Editing a minibinder against a Hexamita inflata Rab-like protein

Target, a Rab-like protein from Hexamita inflata: MGICYSNYKINFQQQIPIYITKRNGLVFTGQHRSGQTAICNQIINGTFYSKHNEEIICNKTLINEHVINIVDIAGFKKISIIEESIQYFQQCKYAIIVFSMNQNYWQEQIDNRIKFITRIDNEIEIILIANKIDLFSGDLTEFELYSKESGYPLIYCSAKTGEGIDKIKIKCGLINNEILENSQ

Starting binder: MREYYEQWLEYFLRQFEREARRGGNPEDFEDFREYFLIFLYSQGFPREEIEEFLEAFEELFEEFLRRRRRRR

Structure prediction before any mutation:
């Protein structure tokens, strides 16, 4: 499934019928080899899968009787992929920027994507995900400082071990662990 | 306005060359290429100009690879 968008051209996004204007779903983007596809698989299936993709993959899942889109943008290698991605940043509730904690230039890569996303839409909620915590042995101070200074929440995770995946689900409203534990 | 992206090209290619001298990974080229693609698109550059920039960037990378092979 390499194409995840409707038949409308991007400039038709403002003409979406009013009954479907409420934001829904998650769109994932990230630096090359950040592990974002594996994170999507952990969220959807609860298992580790590390296949690399060069296209946009749209998954639909049923949560609380509503269809939720989980969109995985594997990378921006062509302008056409950037153009195809715009609709998802305009219709999803959360934009998830994934980076690997051991990648160079992660701050520059995140800054670049934030500017891209906010130029498209200033209402989408951005969440930062620091992946591959299982491979990281350094000081977390620079990541914490970036999150504090940028104002965007940061969640550490490992798609390989599953660490942090529940926190992502809770932050994005996909599971309601606190309510289940404190129900009533 | 066009002269600004040439200045960005020189800056980022110089950074890439420095990282390669330190034993940097050629995969950093793909990271920089993606960075420029996103950046230039975000700045509103026309498709043709973005593609021209990326071709120039790729030519410089290929010349870099040729120079490394000659040193070996």
């Amino acid at each position: 499934m390499g194409i995840c968008y409707s038949n409308y051209k991007i400039n038709f996004q403002q003409q979406i019928p009013i009954y479907i204007t409420k934001r829904n779903g998650l769109v994932f983007t990230g630096q090359h080899r950040s592990g974002q596809t594996a994170i999507c698989n952990q969220i959807i299936n609860g298992t580790f899968y590390s296949k690399h993709n060069e296209e946009i993959i749209c998954n639909k899942t049923l949560i609380n009787e509503h269809v939720i889109n989980i969109v995985d943008i594997a990378g921006f290698k062509k302008i056409s992929i950037i153009e195809e991605s715009i609709q998802y940043f305009q219709q999803c509730k959360y934009a998830i920027i994934v980076f690997s904690m051991n990648q160079n230039y992660w701050q520059e890569q995140i800054d670049n994507r934030i500017k891209f996303i906010t130029r498209i839409d200033n209402e989408i909620e951005i969440i930062l995900i620091a992946n591959k915590i299982d491979l990281f042995s350094g000081d977390l101070t620079e990541f914490e400082l970036y999150s504090k200074e940028s104002g965007y929440p940061l969640i550490y995770c490992s798609a390989k071990t599953g660490e942090g995946i529940d926190k992502i689900k809770i932050k994005c409203g996909l599971i309601n662990n606190e309510i289940l534990e404190n129900s009533q | 306005m066009r002269e600004y992206y040439e200045q960005w090209l020189e800056y980022f290619l110089r950074q890439f060359e420095r990282e390669a001298r330190r034993g940097g990974n050629p995969e950093d080229f793909e990271d920089f290429r993606e960075y420029f693609l996103i950046f230039l698109y975000s700045q509103g550059f026309p498709r043709e100009e973005i593609e021209e920039f990326l071709e120039a960037f790729e030519e410089l990378f290929e010349e870099f690879l040729r120079r490394r092979r000659r040193r070996r």

All structures and changes in binding described here are computed predictions, not measurements.

1. Following Y35->S, I38->L and S42->T, all in the binder's second helix, this mutant is predicted to bind more tightly than the starting design. S35 gives up the tyrosine's packing against target E108, Q109 and N112, but keeps the backbone hydrogen bond to N112 and adds a side-chain one. L38 retains contact with target F76, N112, R113 and F116 and also reaches I82. T42 keeps its backbone bond to target R119 while gaining K115 and F116. A closer fit around this largely hydrophobic patch may explain the gain, though no edit can be credited alone. All three carry forward in the new incumbent.

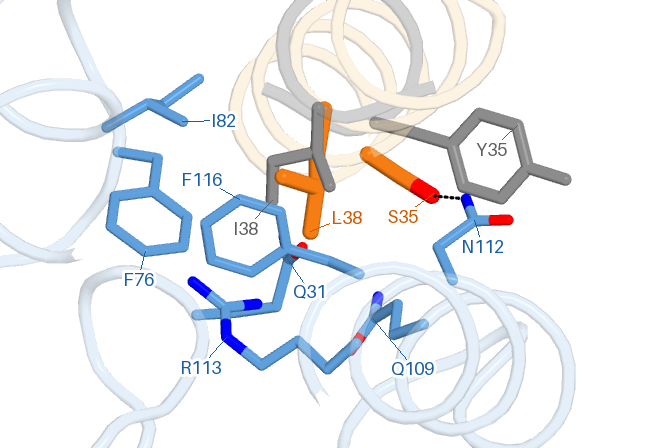
I38->L and Y35->S near target F76, I82, N112, R113 and F116, with old side chains gray, new ones orange and target residues blue. Throughout, dashed lines are the polar contacts of just the one model drawn; the text follows the consensus of the predictions, so the two can differ.

2. Predicted binding after E34->F deteriorates sharply relative to the incumbent. Binder E34, in helix 2, forms a salt bridge with target R113 and hydrogen bonds to the backbone of loop residues H32 and F76. Phenylalanine rests against target G75, F76 and K77 but can make none of those bonds, suggesting that this site needs polar partners more than bulk.

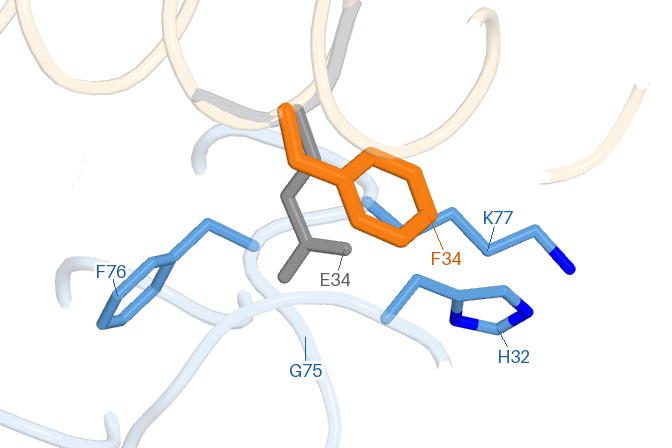
E34->F near target H32, G75, F76 and K77, with the old binder laid onto the new pose.

3. The edits under evaluation are E34->R, F39->I and R47->A, and the mutant is predicted to be a far looser binder than the incumbent. R34 pairs with target E54 but loses the R113 bridge and both backbone bonds. I39 makes firmer contact with target N112, while binder S35 stops bonding to it. In helix 3, A47 forfeits the salt bridge to target E83 and only grazes I79. The new charge pair seems a poor trade for the two lost.

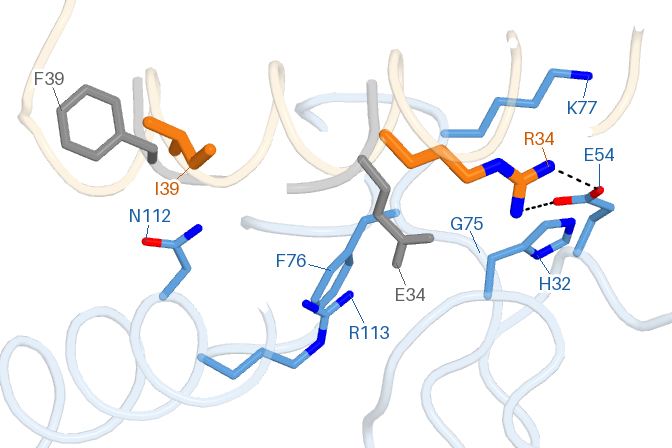
E34->R and F39->I among target H32, E54, F76, K77, N112 and R113.

4. Following E19->F in helix 1, the binder is expected to hold the target less tightly than the incumbent does. A hydrogen bond to target Y105 becomes a packing contact, and binder E34 loses its bond to the target H32 backbone. Although aromatic rings often pair well, a hydrogen-bond acceptor appears more useful here.

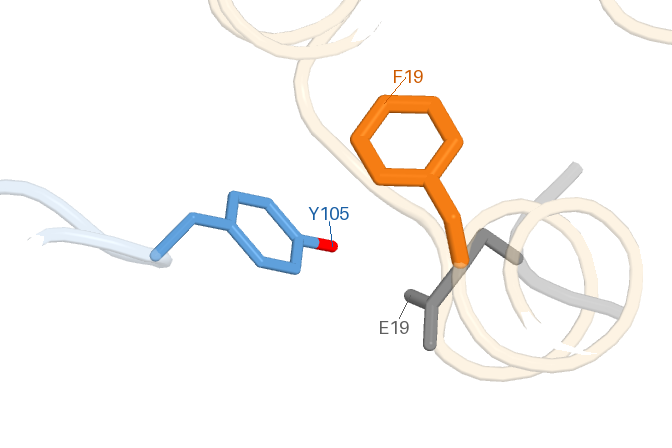
E19->F beside target Y105.

5. Modelled binding after E30->D, R33->E and R47->E falls far below the incumbent's. Position 30 of the binder remains marginal to the interface. E33 loses the arginine's hydrogen bond to the target K77 backbone. E47 still touches target I79 but puts a negative charge beside E83, turning a salt bridge into a likely repulsion. Either reversal of charge could contribute.

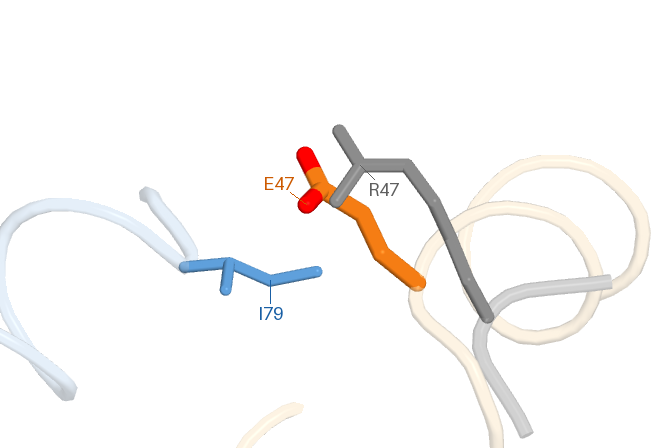
R47->E beside target I79, with the old binder laid onto the new pose.

6. Here the edit is R33->M, and the result is a looser predicted binder than the incumbent. Methionine is long and flexible like arginine but cannot donate a hydrogen bond to the target K77 backbone, and it finds no lasting contact. With no other contacts changing, that bond probably accounts for the difference.

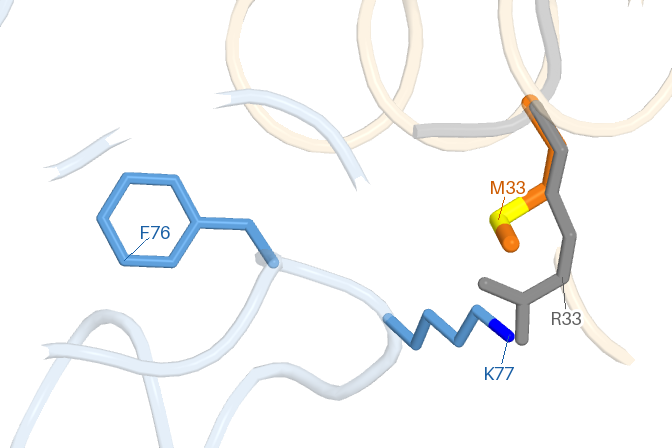
R33->M near target F76 and K77.

7. Following E34->Q, F39->Y and Y41->I, the mutant is predicted to bind less tightly than the incumbent. Q34 keeps the bond to the target F76 backbone but loses the H32 bond and, being neutral, the R113 salt bridge. Y39 has no stable target contact. I41 keeps target I79 and I82 and gains I10, but loses E83 and F116. The outcome fits a need for negative charge at binder position 34, though the smaller side chain at 41 may also matter.

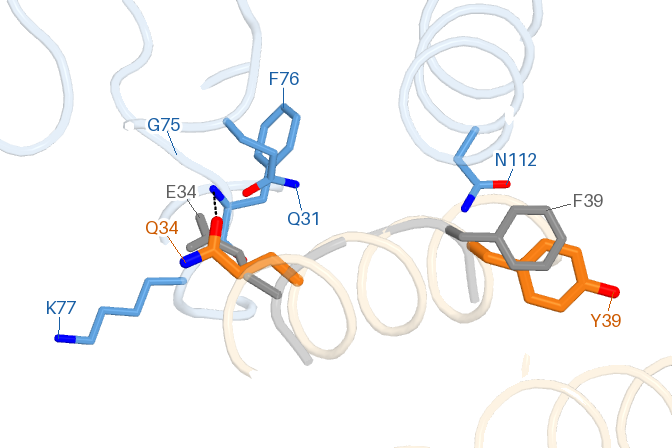
E34->Q and F39->Y near target Q31, F76, K77 and N112, with the old binder laid onto the new pose.

8. Computed binding after E30->W, D31->N and Y41->W is weaker than the incumbent's. W30 does not engage the target, while N31 bonds with target H32 and Q109. W41 contacts target I82, I86 and F116 but leaves I79 and E83. Binder E34, though unedited, loses both its bonds to the target backbone, so the cost may lie partly in disturbing that anchor.

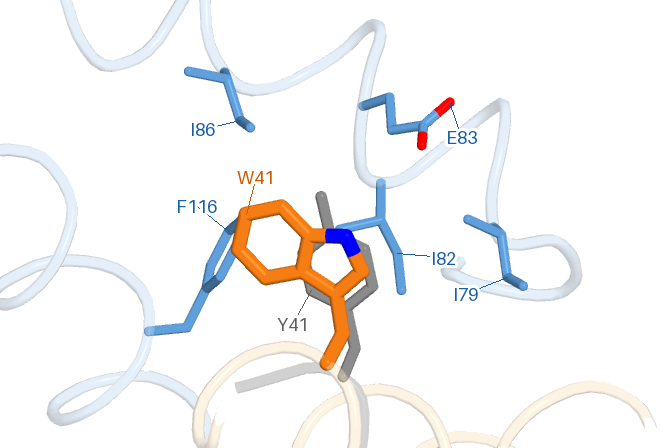
Y41->W among target I79, I82, E83, I86 and F116.

9. Under evaluation are D31->Y, L37->R and L38->H, which give a far looser predicted binder than the incumbent. No reliable bound arrangement emerges, so the new contacts are unknown. In the incumbent, D31 bonds with target Q31, L37 lies against target K77, K78 and I82, and L38 sits among F76, I82 and F116. Polar replacements for both leucines plausibly spoil this hydrophobic center.

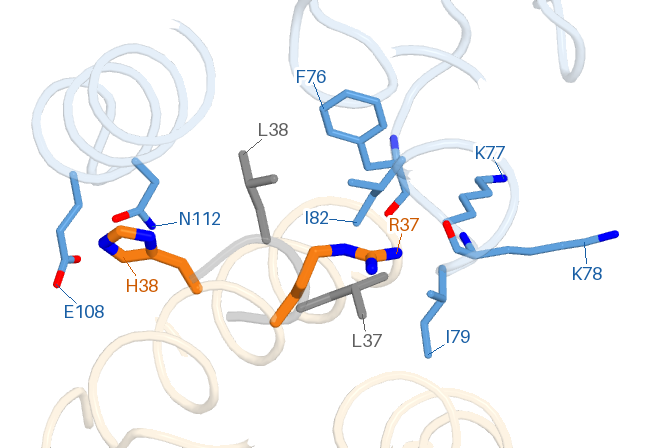
L38->H and L37->R near target F76, K77, K78, I79 and I82, with the mutant laid onto the earlier design's pose.

10. Following I50->E in helix 3, the binder is expected to bind much less tightly than the incumbent, and its placement on the target is again uncertain. Binder I50 covers target I79. A carboxylate is a poor partner for that nonpolar side chain and might also unsettle the binder's own helices.

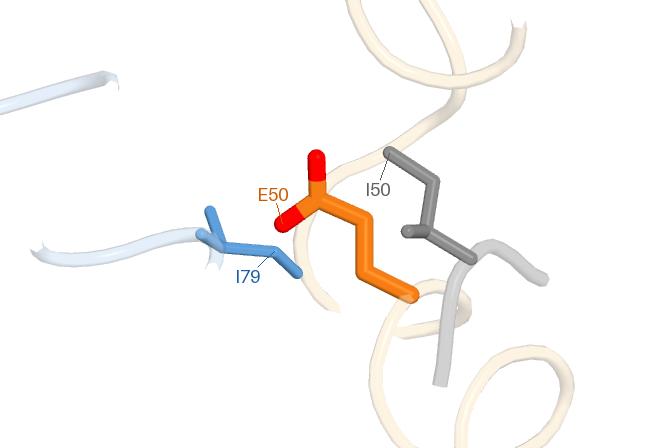
I50->E beside target I79, with the mutant laid onto the earlier design's pose.

11. Predicted binding after F32->M in helix 2 improves on the incumbent's. Both side chains lie against target Y105, and neighboring binder D31 gains a side-chain hydrogen bond to target Q31. Flexible methionine may let this stretch settle more comfortably, though the contacts offer only a partial explanation. The edit carries forward, and this mutant becomes the incumbent.

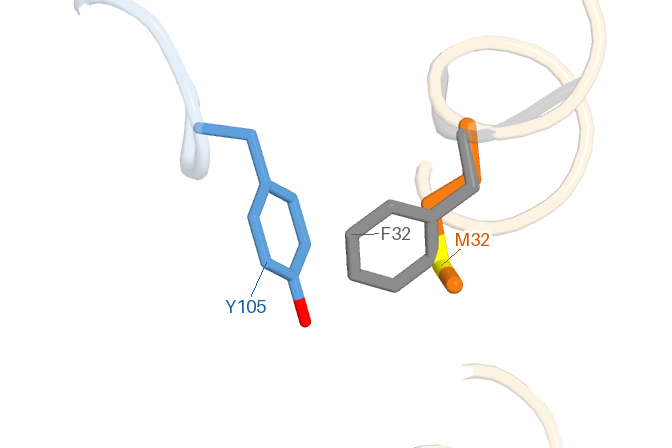
F32->M beside target Y105.

12. The edits evaluated are Y5->A, L37->R and Q43->N, and the mutant is modelled as a far looser binder than the incumbent. Binder position 5 stays out of contact, and 43 only brushes target R119. R37 adds bonds to the backbone of target F76 and K77, while binder R33 loses its own bond to K77. The two arginines may compete for one loop, and removing Y5 could also weaken the binder's fold.

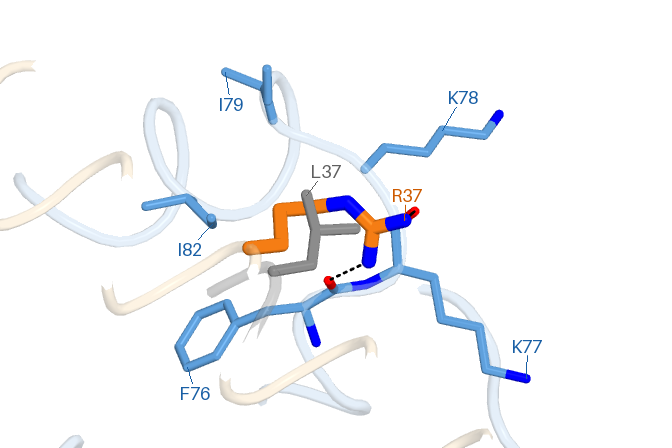
L37->R among target F76, K77, K78, I79 and I82, with the old binder laid onto the new pose.

13. Following F12->K, E27->D and S35->D, the mutant is predicted to bind far less tightly than the incumbent. K12 and D27 form salt bridges with target E108 and R33, respectively, and D35 keeps serine's contacts. However, binder E30 loses its bridge to target R33, and binder D31 and E34 lose bonds to target Q31 and H32. The contacts do not clearly explain so large a drop. Losing hydrophobic F12 from helix 1 or crowding acids along helix 2 may contribute.

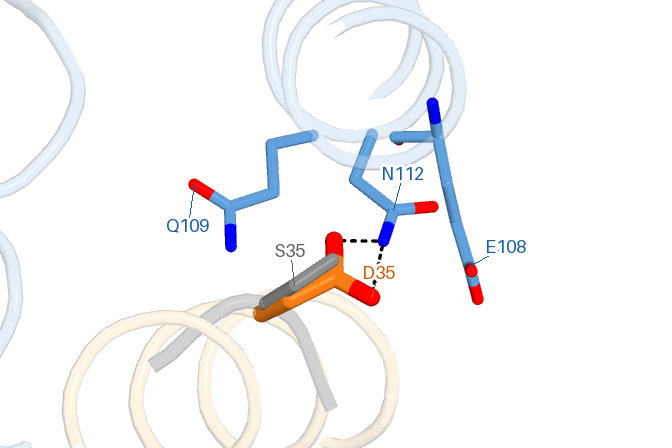
S35->D near target E108, Q109 and N112.

14. Expected binding after D31->M, S35->D and L37->R deteriorates greatly against the incumbent. M31 touches target Q31 but loses the bonds to Q31 and Q109. D35 trades its side-chain bond to target N112 for a bond to Q31 and a bridge to R113. R37 again takes the target K77 backbone as binder R33 lets go, and binder E19 and E30 lose their polar links to target Y105 and R33. The new bonds appear to come at the expense of existing ones.

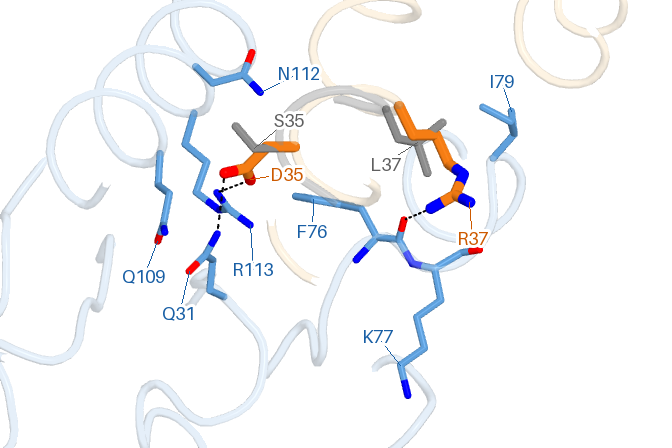
L37->R and S35->D among target Q31, F76, K77, N112 and R113.

15. It is F36->L that is evaluated, and the result is a far looser predicted binder than the incumbent. Neither side chain has steady contact with the target, yet binder D31 and E34 lose bonds to target Q31 and H32. F36 may support helix 2 from within the binder, holding its neighbors in position.

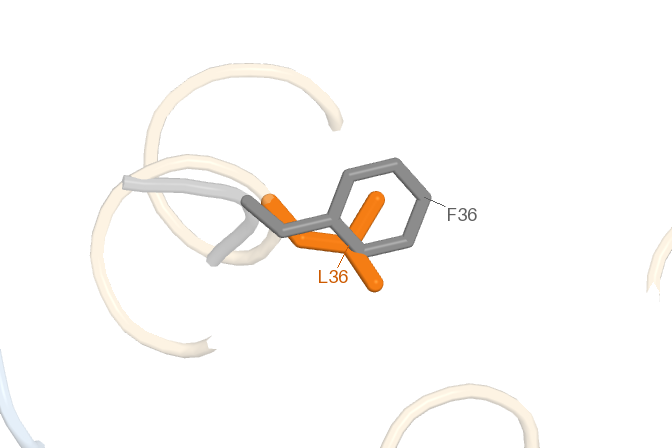
F36->L, with no target residue close enough to be drawn.

The best design is mutant 11, which carries F32->M, Y35->S, I38->L and S42->T. It is predicted to bind far better than the starting design, with a confidently modelled interface.

Final binder: MREYYEQWLEYFLRQFEREARRGGNPEDFEDMRESFLLFLYTQGFPREEIEEFLEAFEELFEEFLRRRRRRR

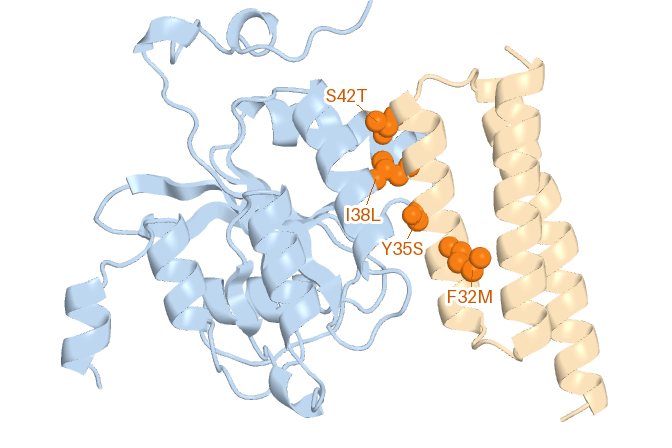
The whole final complex, with the target pale blue, the binder pale orange and side chains that differ from the start as orange spheres.

The predictions favor a hydrophobic center bordered by specific polar bonds, supplied mostly by binder helix 2. Binder L37, L38, Y41 and I50 cover the target patch formed by F76, I79, I82 and F116. Around it, the models prefer glutamate at binder position 34 for target R113 and the nearby loop backbones, arginine at 33 for the target K77 backbone, an acceptor at 19 for target Y105, and methionine over phenylalanine at 32. Small polar S35 and T42 are favored in combination with L38. Binder D31, bonding to target Q31, and R47, pairing with target E83, also seem worth keeping, though neither is tested alone.

The predictions argue against removing the negative charge at binder position 34, placing charge at 37 or 50, and shrinking F36 despite its lack of target contact. Acids at 35 or 47 appear only in combinations that fare poorly. An extra salt bridge or hydrogen bond is no promise of tighter predicted binding when it displaces those already there.